# Mutating a minibinder against an Acinetobacter LprI-like protein

The target is the lysozyme inhibitor LprI-like N-terminal domain-containing protein from Acinetobacter.

Target sequence: MHFLSAIILTVGSLSAMAVNAQSGGSQAYNQCLNTSYGQNKIIITCIDKELKIQEKLLKKYYKSNLENNASHQKNLEQQHQLWLNRMKQQCHFGVTSSFIEIKQKKCLLEMTKERVYYYEMKQIGYK

Starting binder sequence: DPELLRIVRRAMGDEGLRAQLAEFLDYLGYLNPEFRAALRRLRAAGKSDEEIFRALAREFGEDEFREIAASEDGELDPHIDFFIRIFFRYVQ

In silico complex, binder last:
């Protein structure tokens, strides 16, 4: 009992992280991280899988926002491109190690999740 | 936790763990020029990774590892904190 509890604050455990509902797909992602045991290649795979999920959600909600806001579609497209450029600039690191790669991919994941949430909340107001 | 290091070593293998700890030191060198210079000197001297690990642990200490790795607001990524703890157990 105490052994598993002591380890998990840094690596996490299945049960401690399993119920964070604010992160779409977060249960599978947190389970992936919790079983990595610090292996950077596994952690990168966990982030890549979650990022794919979030990119699909982003495309879905972005498209819905365009369809629901036909009179402002050009402005939404411009703001989306500005956001993509901001993400590229903010998350750019000179990748020379797996630790820096994780830092970059976590940045991409966090910004993508924030934009998914932004578009999802706007969609609720129109549907 | 001695059990944590044993589990991590089993998961990565001895060579895998050593290699990832070496990469971790490169990351600290990316963050801090003094650390980078020390790492470069030890490598230029032909030291093995094990010798380098022990030397850097003695020169900087765990508190300075944490200071180097902390963000501007003083927060430390749990993954990085994990590697600091594993590193100092590894060199004992």
């Amino acid at each position: 009992m105490h052994f598993l509890s002591a380890i998990i604050l840094t690596v996490g455990s299945l049960s401690a992280m399993a119920v964070n509902a604010q992160s779409g797909g977060s249960q599978a992602y947190n389970q992936c991280l919790n079983t990595s045991y610090g292996q950077n290649k596994i952690i990168i795979t966990c982030i890549d899988k979650e990022l794919k999920i979030q990119e699909k959600l982003l495309k879905k909600y972005y498209k819905s926002n365009l369809e629901n806001n036909a009179s402002h579609q050009k402005n939404l497209e411009q703001q989306h491109q500005l956001w993509l450029n901001r993400m590229k600039q903010q998350c750019h690191f000179g990748v020379t190690s797996s630790f820096i790669e994780i830092k970059q991919k976590k940045c991409l994941l966090e910004m993508t999740k924030e934009r998914v949430y932004y578009y999802e909340m706007k969609q609720i107001g129109y549907k | 936790d001695p059990e944590l290091l044993r589990i991590v070593r089993r998961a990565m293998g001895d060579e895998g763990l050593r290699a990832q700890l070496a990469e971790f030191l490169d990351y600290l060198g990316y963050l801090n020029p003094e650390f980078r210079a020390a790492l470069r000197r030890l490598r230029a001297a032909g030291k093995s990774d094990e010798e380098i690990f022990r030397a850097l642990a003695r020169e900087f200490g765990e508190d300075e590892f944490r200071e180097i790795a902390a963000s501007e607001d003083g927060e430390l990524d749990p993954h990085i904190d994990f590697f600091i703890r594993i590193f100092f157990r590894y060199v004992q």

All structures and outcomes here are computed predictions, unverified by measurement.

## Candidate 1: Glu72Trp/Ile80Asp

In the starting binder, Glu72 on helix 5 has no steady target contact, while Ile80 on helix 6 touches target Phe99. Modeling suggests that Glu72Trp/Ile80Asp raises affinity, and both mutations are carried forward.

The binder shifts, laying Trp72 against target Phe93, Ile100 and Lys103, while binder Asp80 and Asp77 form salt bridges with that lysine. Nonpolar burial, charge pairing or both could explain the gain.

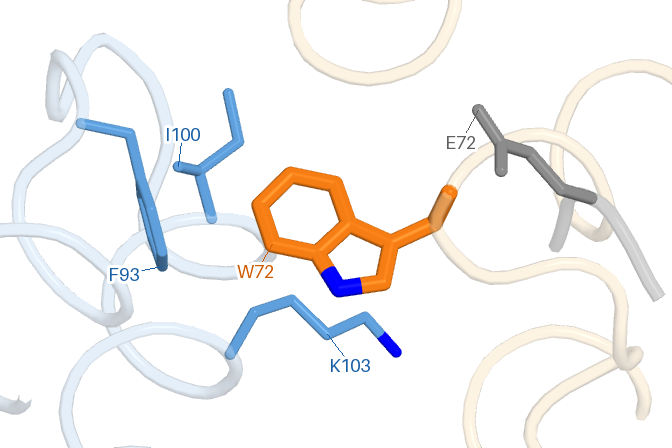
Glu72Trp beside target Phe93, Ile100 and Lys103, with the old side chain gray, the new one orange and target residues blue. These views use one predicted model apiece and draw its polar contacts as dashes; the description keeps to bonds found in a majority of the models.

## Candidate 2: Tyr27Trp/His79Leu

Binder Tyr27, on helix 2, touches target Phe99, Ile100 and Lys103. Binder His79 meets target Gly38 and Phe99 and hydrogen-bonds to Asn40. Following Tyr27Trp/His79Leu, predicted binding is greatly impaired, and the pair is dropped.

In a shifted pose, Trp27 adds target Phe93, but Leu79 touches only target Ile43. Leucine cannot replace histidine's hydrogen bond, and binder Gln20 also loses its bond to Asn40, which may outweigh the added packing.

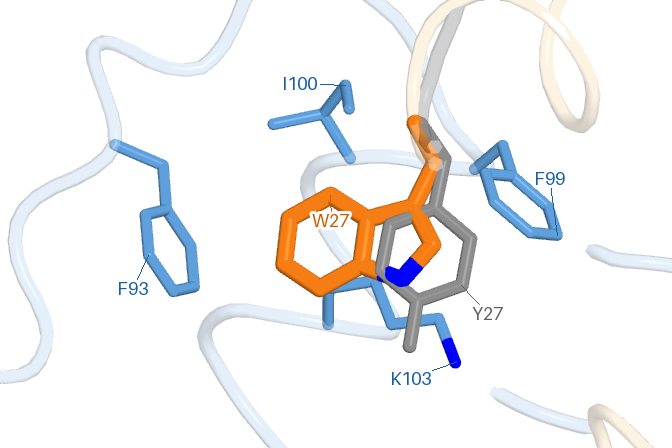
Tyr27Trp with target Phe93, Phe99, Ile100 and Lys103.

## Candidate 3: Gln20Val/Glu23Phe

On binder helix 2, Gln20 hydrogen-bonds to the target backbone at Gly38 and Asn40, and Glu23 bonds to target Ser97 and Ser98. In predicted binding, Gln20Val/Glu23Phe is a large step backward from the best design so far.

The binder cannot be placed reliably, perhaps because neither new side chain can form hydrogen bonds.

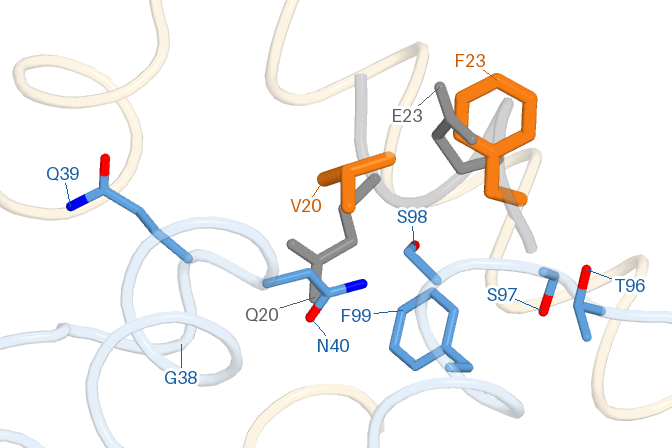
Gln20Val/Glu23Phe with target Gly38 to Asn40 and Thr96 to Phe99.

## Candidate 4: Tyr27Ile/Tyr30Asn

Both binder tyrosines lean on target Ile100, and Tyr27 also reaches target Phe99 and Lys103. The model suggests that the binder loses affinity upon Tyr27Ile/Tyr30Asn, so the tyrosines stay.

The pose moves, with Ile27 keeping Phe99 and Ile100 and Asn30 finding no lasting partner. Smaller side chains probably cover this nonpolar patch less well, though neither mutation is tested alone.

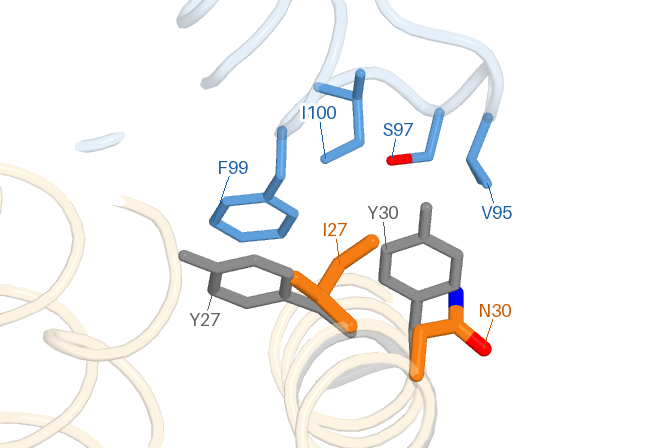
Tyr27Ile/Tyr30Asn with target Val95, Ser97, Phe99 and Ile100.

## Candidate 5: Tyr30Arg/Trp72Val

Binder Tyr30 and Trp72 share target Ile100, and Trp72 also covers target Phe93 and Lys103. After Tyr30Arg/Trp72Val, computed binding is about unchanged, and the pair is not adopted.

Val72 still reaches Phe93 and Lys103, while Arg30 hydrogen-bonds to the backbone of target Thr96. New polar contacts may offset the lost packing against Ile100.

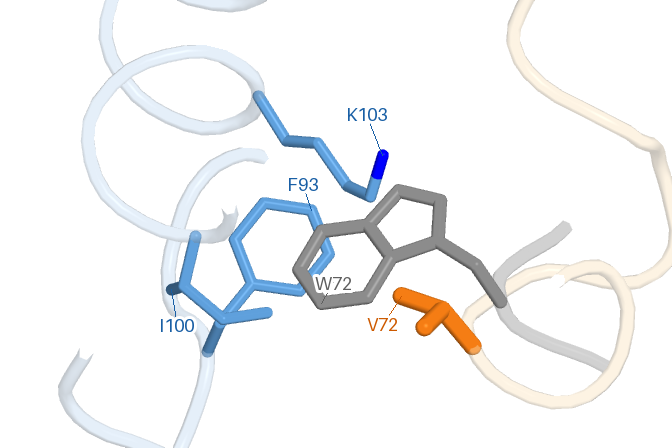
Trp72Val with target Phe93, Ile100 and Lys103.

## Candidate 6: Met12Phe

Met12, on binder helix 1, touches target Gln39. In terms of predicted binding, Met12Phe improves on the best design so far and is kept.

The binder resettles with Phe12 against both target Gly38 and Gln39. Glycine leaves its backbone exposed, offering a surface that plausibly suits a flat ring.

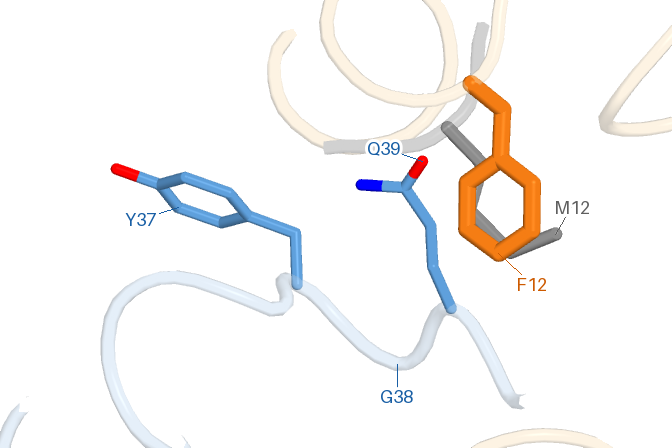
Met12Phe with target Tyr37, Gly38 and Gln39.

## Candidate 7: Trp72Gly/His79Lys

Binder Trp72 covers target Phe93, Ile100 and Lys103, while binder His79 engages target Gly38, Asn40 and Phe99. Modeling suggests that Trp72Gly/His79Lys costs much affinity, and it is discarded.

No dependable arrangement emerges. Glycine removes packing surface and may loosen helix 5, while lysine would bring a charge near Phe99. Either could be responsible.

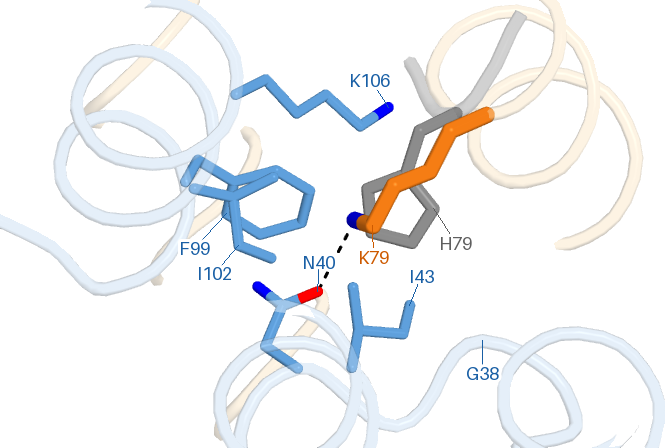
His79Lys with target Gly38, Asn40, Ile43, Phe99, Ile102 and Lys106.

## Candidate 8: Arg89Leu

Arg89, on binder helix 6, makes no sustained target contact. Following Arg89Leu, the modeled complex shows essentially unchanged binding, and arginine stays.

Leucine finds no partner either, as expected outside the interface.

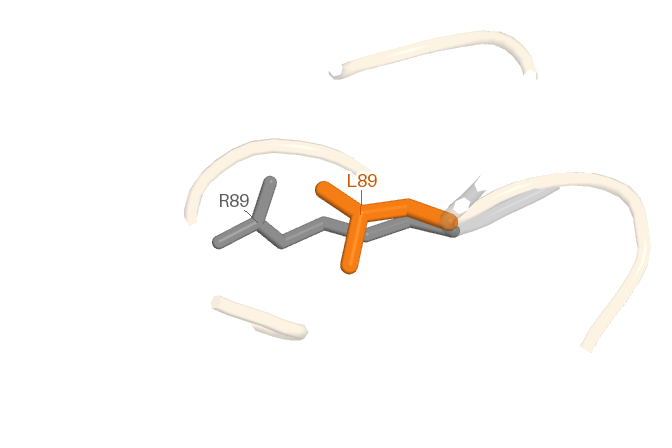
Arg89Leu, with no target residue near enough to draw.

## Candidate 9: Gln20Leu

Binder Gln20 touches target Asn40 and Phe99 and hydrogen-bonds to the Asn40 backbone. For predicted binding, Gln20Leu is a major setback relative to the best design so far.

Leu20 keeps only Phe99, and binder Ala11 slips off target Tyr37. Since leucine is similar in size, this single mutation suggests that glutamine's amide is what matters.

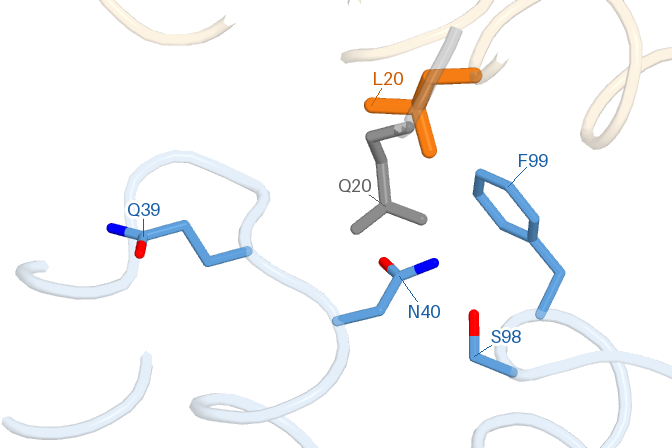
Gln20Leu with target Gln39, Asn40, Ser98 and Phe99.

## Candidate 10: Ala11Leu

Ala11, on binder helix 1, rests against target Tyr37. Upon Ala11Leu, the model indicates a sharp loss of affinity, so alanine remains.

Leu11 still touches Tyr37, but binder Gln20 loses its hold on target Asn40. The added bulk may prevent a close fit nearby.

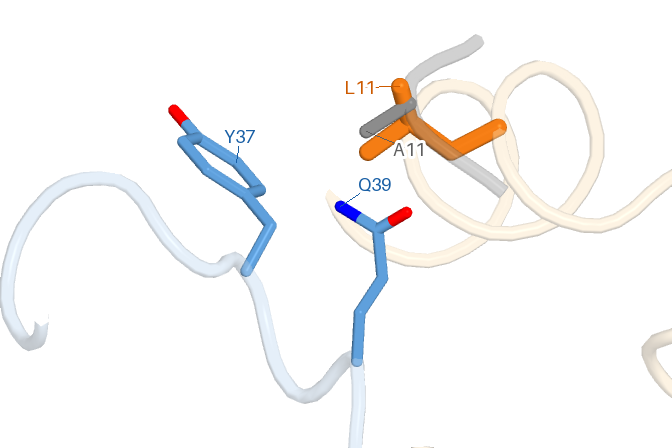
Ala11Leu with target Tyr37 and Gln39.

## Candidate 11: Phe12Tyr/Glu15Asp

Binder Phe12 lies on target Gly38 and Gln39, while binder Glu15 has no regular target partner. With Phe12Tyr/Glu15Asp, predicted binding is impaired, and neither mutation is kept.

Asp15 remains unengaged. Tyr12 gains hydrogen bonds to the target backbone at Gly38 and Asn40, while binder Gln20 loses its bond to Asn40. The hydroxyl may compete with the glutamine, so a new hydrogen bond need not be a net gain.

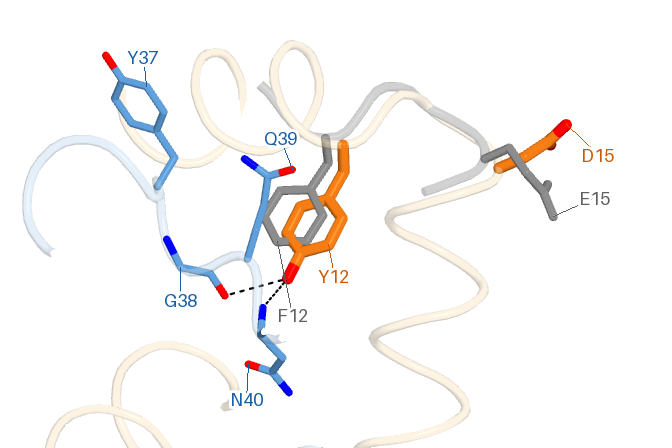
Phe12Tyr/Glu15Asp with target Tyr37, Gly38, Gln39 and Asn40.

## Candidate 12: Tyr30Ile/Phe83Met

Binder Tyr30 touches target Ile100, and Phe83, on binder helix 6, touches target Gly38 and Phe99. In computed binding, Tyr30Ile/Phe83Met is an improvement over the best design so far, and both mutations are carried forward.

Ile30 keeps Ile100, and Met83 keeps only Phe99. Binder Gln20 gains hydrogen bonds to target Gly38 and Asn40, and binder His79 reaches target Ile43. Flexible methionine may let these neighbors settle, but the credit cannot be divided between the mutations.

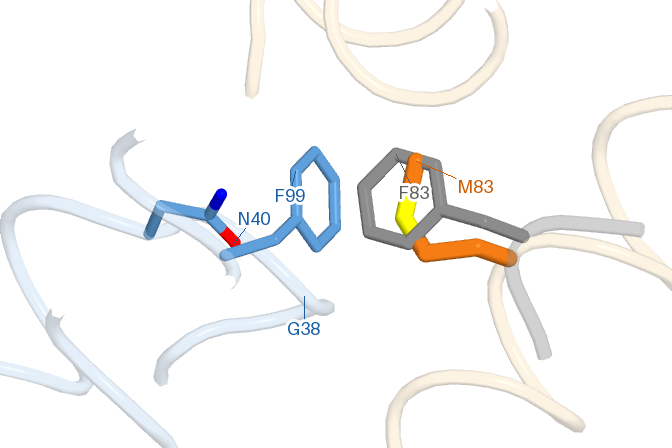
Phe83Met with target Gly38, Asn40 and Phe99.

## Candidate 13: Glu23Trp/Ile30Thr

Binder Glu23 hydrogen-bonds to the backbone and side chain of target Ser98, while binder Ile30 meets target Ile100. Modeling suggests a large loss of affinity upon Glu23Trp/Ile30Thr, which is set aside.

The binder's position becomes uncertain. Bulky tryptophan cannot accept hydrogen bonds as a carboxylate does, a plausible cause, though the smaller, polar threonine may contribute.

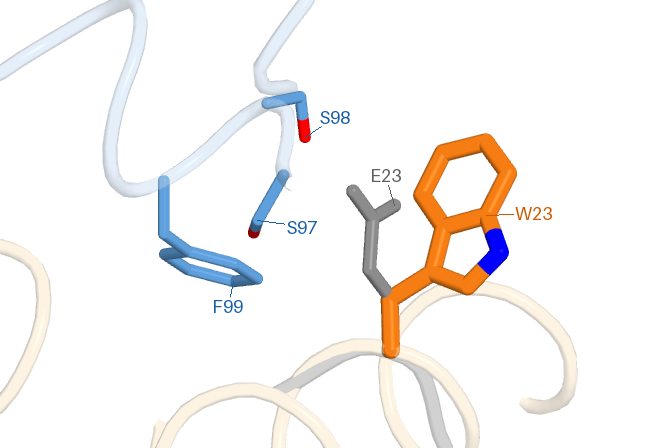
Glu23Trp with target Ser97, Ser98 and Phe99.

## Candidate 14: Trp72Phe

Binder Trp72 spans target Phe93, Ile100 and Lys103. Following Trp72Phe, the complex shows about the same predicted binding, and tryptophan is retained.

Like valine earlier, Phe72 keeps Phe93 and Lys103, suggesting that reaching Ile100 from here is dispensable.

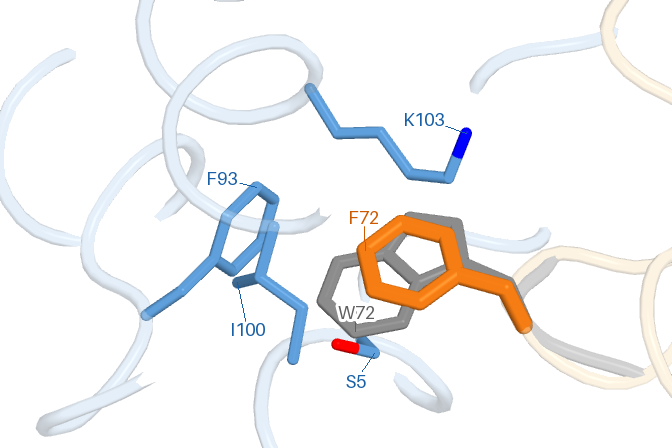
Trp72Phe with target Ser5, Phe93, Ile100 and Lys103.

## Candidate 15: Asp73Glu/Phe82Glu

Asp73, in a binder loop, has no stable target contact, while Phe82 on helix 6 covers target Tyr37 and Gly38. In modeled binding, Asp73Glu/Phe82Glu is a step backward from the best design so far.

Glu73 only grazes target Phe93, and Glu82 disengages. Losing the aromatic cover over Tyr37 seems the likelier cause, although the mutations are not separated.

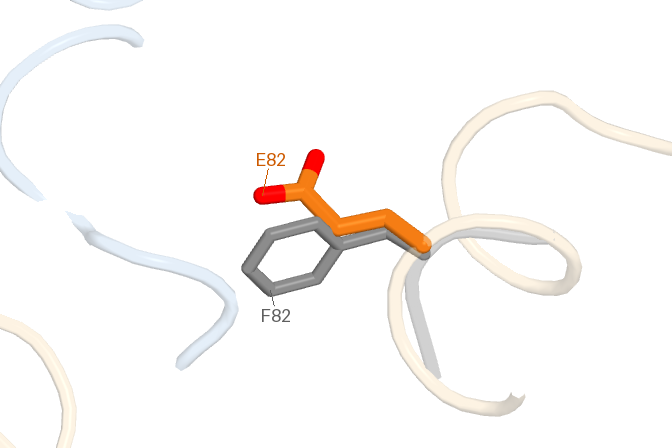
Phe82Glu, with no target residue close enough to show.

## Candidate 16: Phe24Asn/Met83Val

Binder Phe24 and Met83 converge on target Phe99 from helices 2 and 6. The model suggests that affinity falls steeply upon Phe24Asn/Met83Val, so neither mutation is adopted.

No trustworthy placement is found. Polar asparagine and shorter valine probably disrupt the nonpolar seat for Phe99.

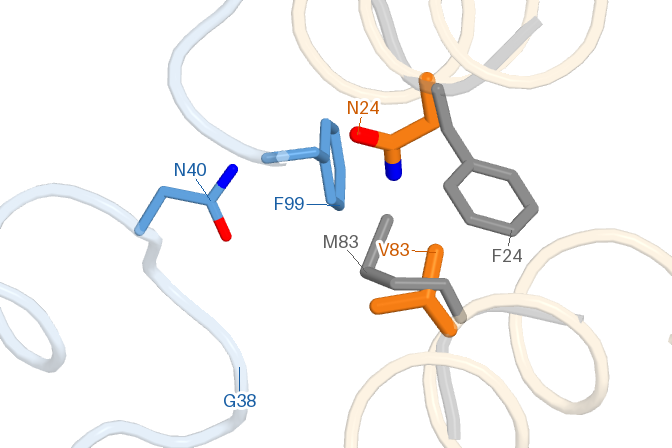
Phe24Asn/Met83Val with target Gly38, Asn40 and Phe99.

## The resulting design

The best design overall is candidate 12, carrying Met12Phe/Tyr30Ile/Glu72Trp/Ile80Asp/Phe83Met. It is predicted to bind far better than the start, with a confidently modeled interface.

Final binder sequence: DPELLRIVRRAFGDEGLRAQLAEFLDYLGILNPEFRAALRRLRAAGKSDEEIFRALAREFGEDEFREIAASWDGELDPHDDFMIRIFFRYVQ

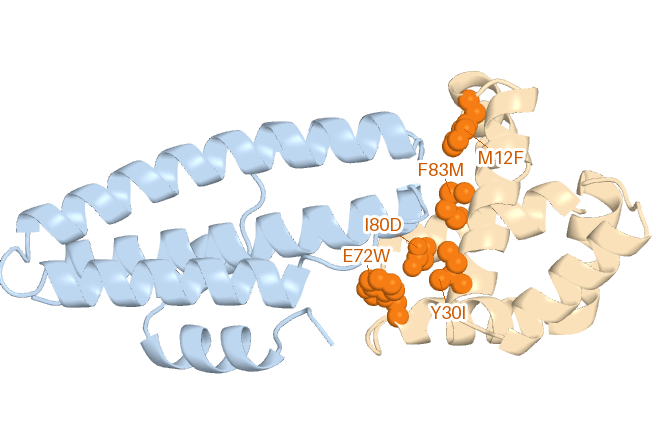
The final complex, with the target pale blue, the binder pale orange and side chains that differ from the start as orange spheres.

## What this target wants from a binder

The predictions favor nonpolar cover for target Phe99 and Ile100, supplied by binder Phe24, Tyr27, Ile30 and Met83. Along the target's Tyr37 to Gln39 loop, they favor a small residue at binder position 11 and phenylalanines at 12 and 82. At position 72, tryptophan and phenylalanine serve about equally against target Phe93.

The favored polar contacts join binder Gln20 and His79 to target Asn40, binder Glu23 to target Ser98, and binder Asp77 and Asp80 to target Lys103, with Asp77 also reaching target Lys106.

Single mutations argue most directly against leucine at binder positions 11 and 20. Paired mutations also caution against hydrophobic replacements for Glu23, replacing His79, a hydroxyl on ring 12, and polar residues at 24 or 82.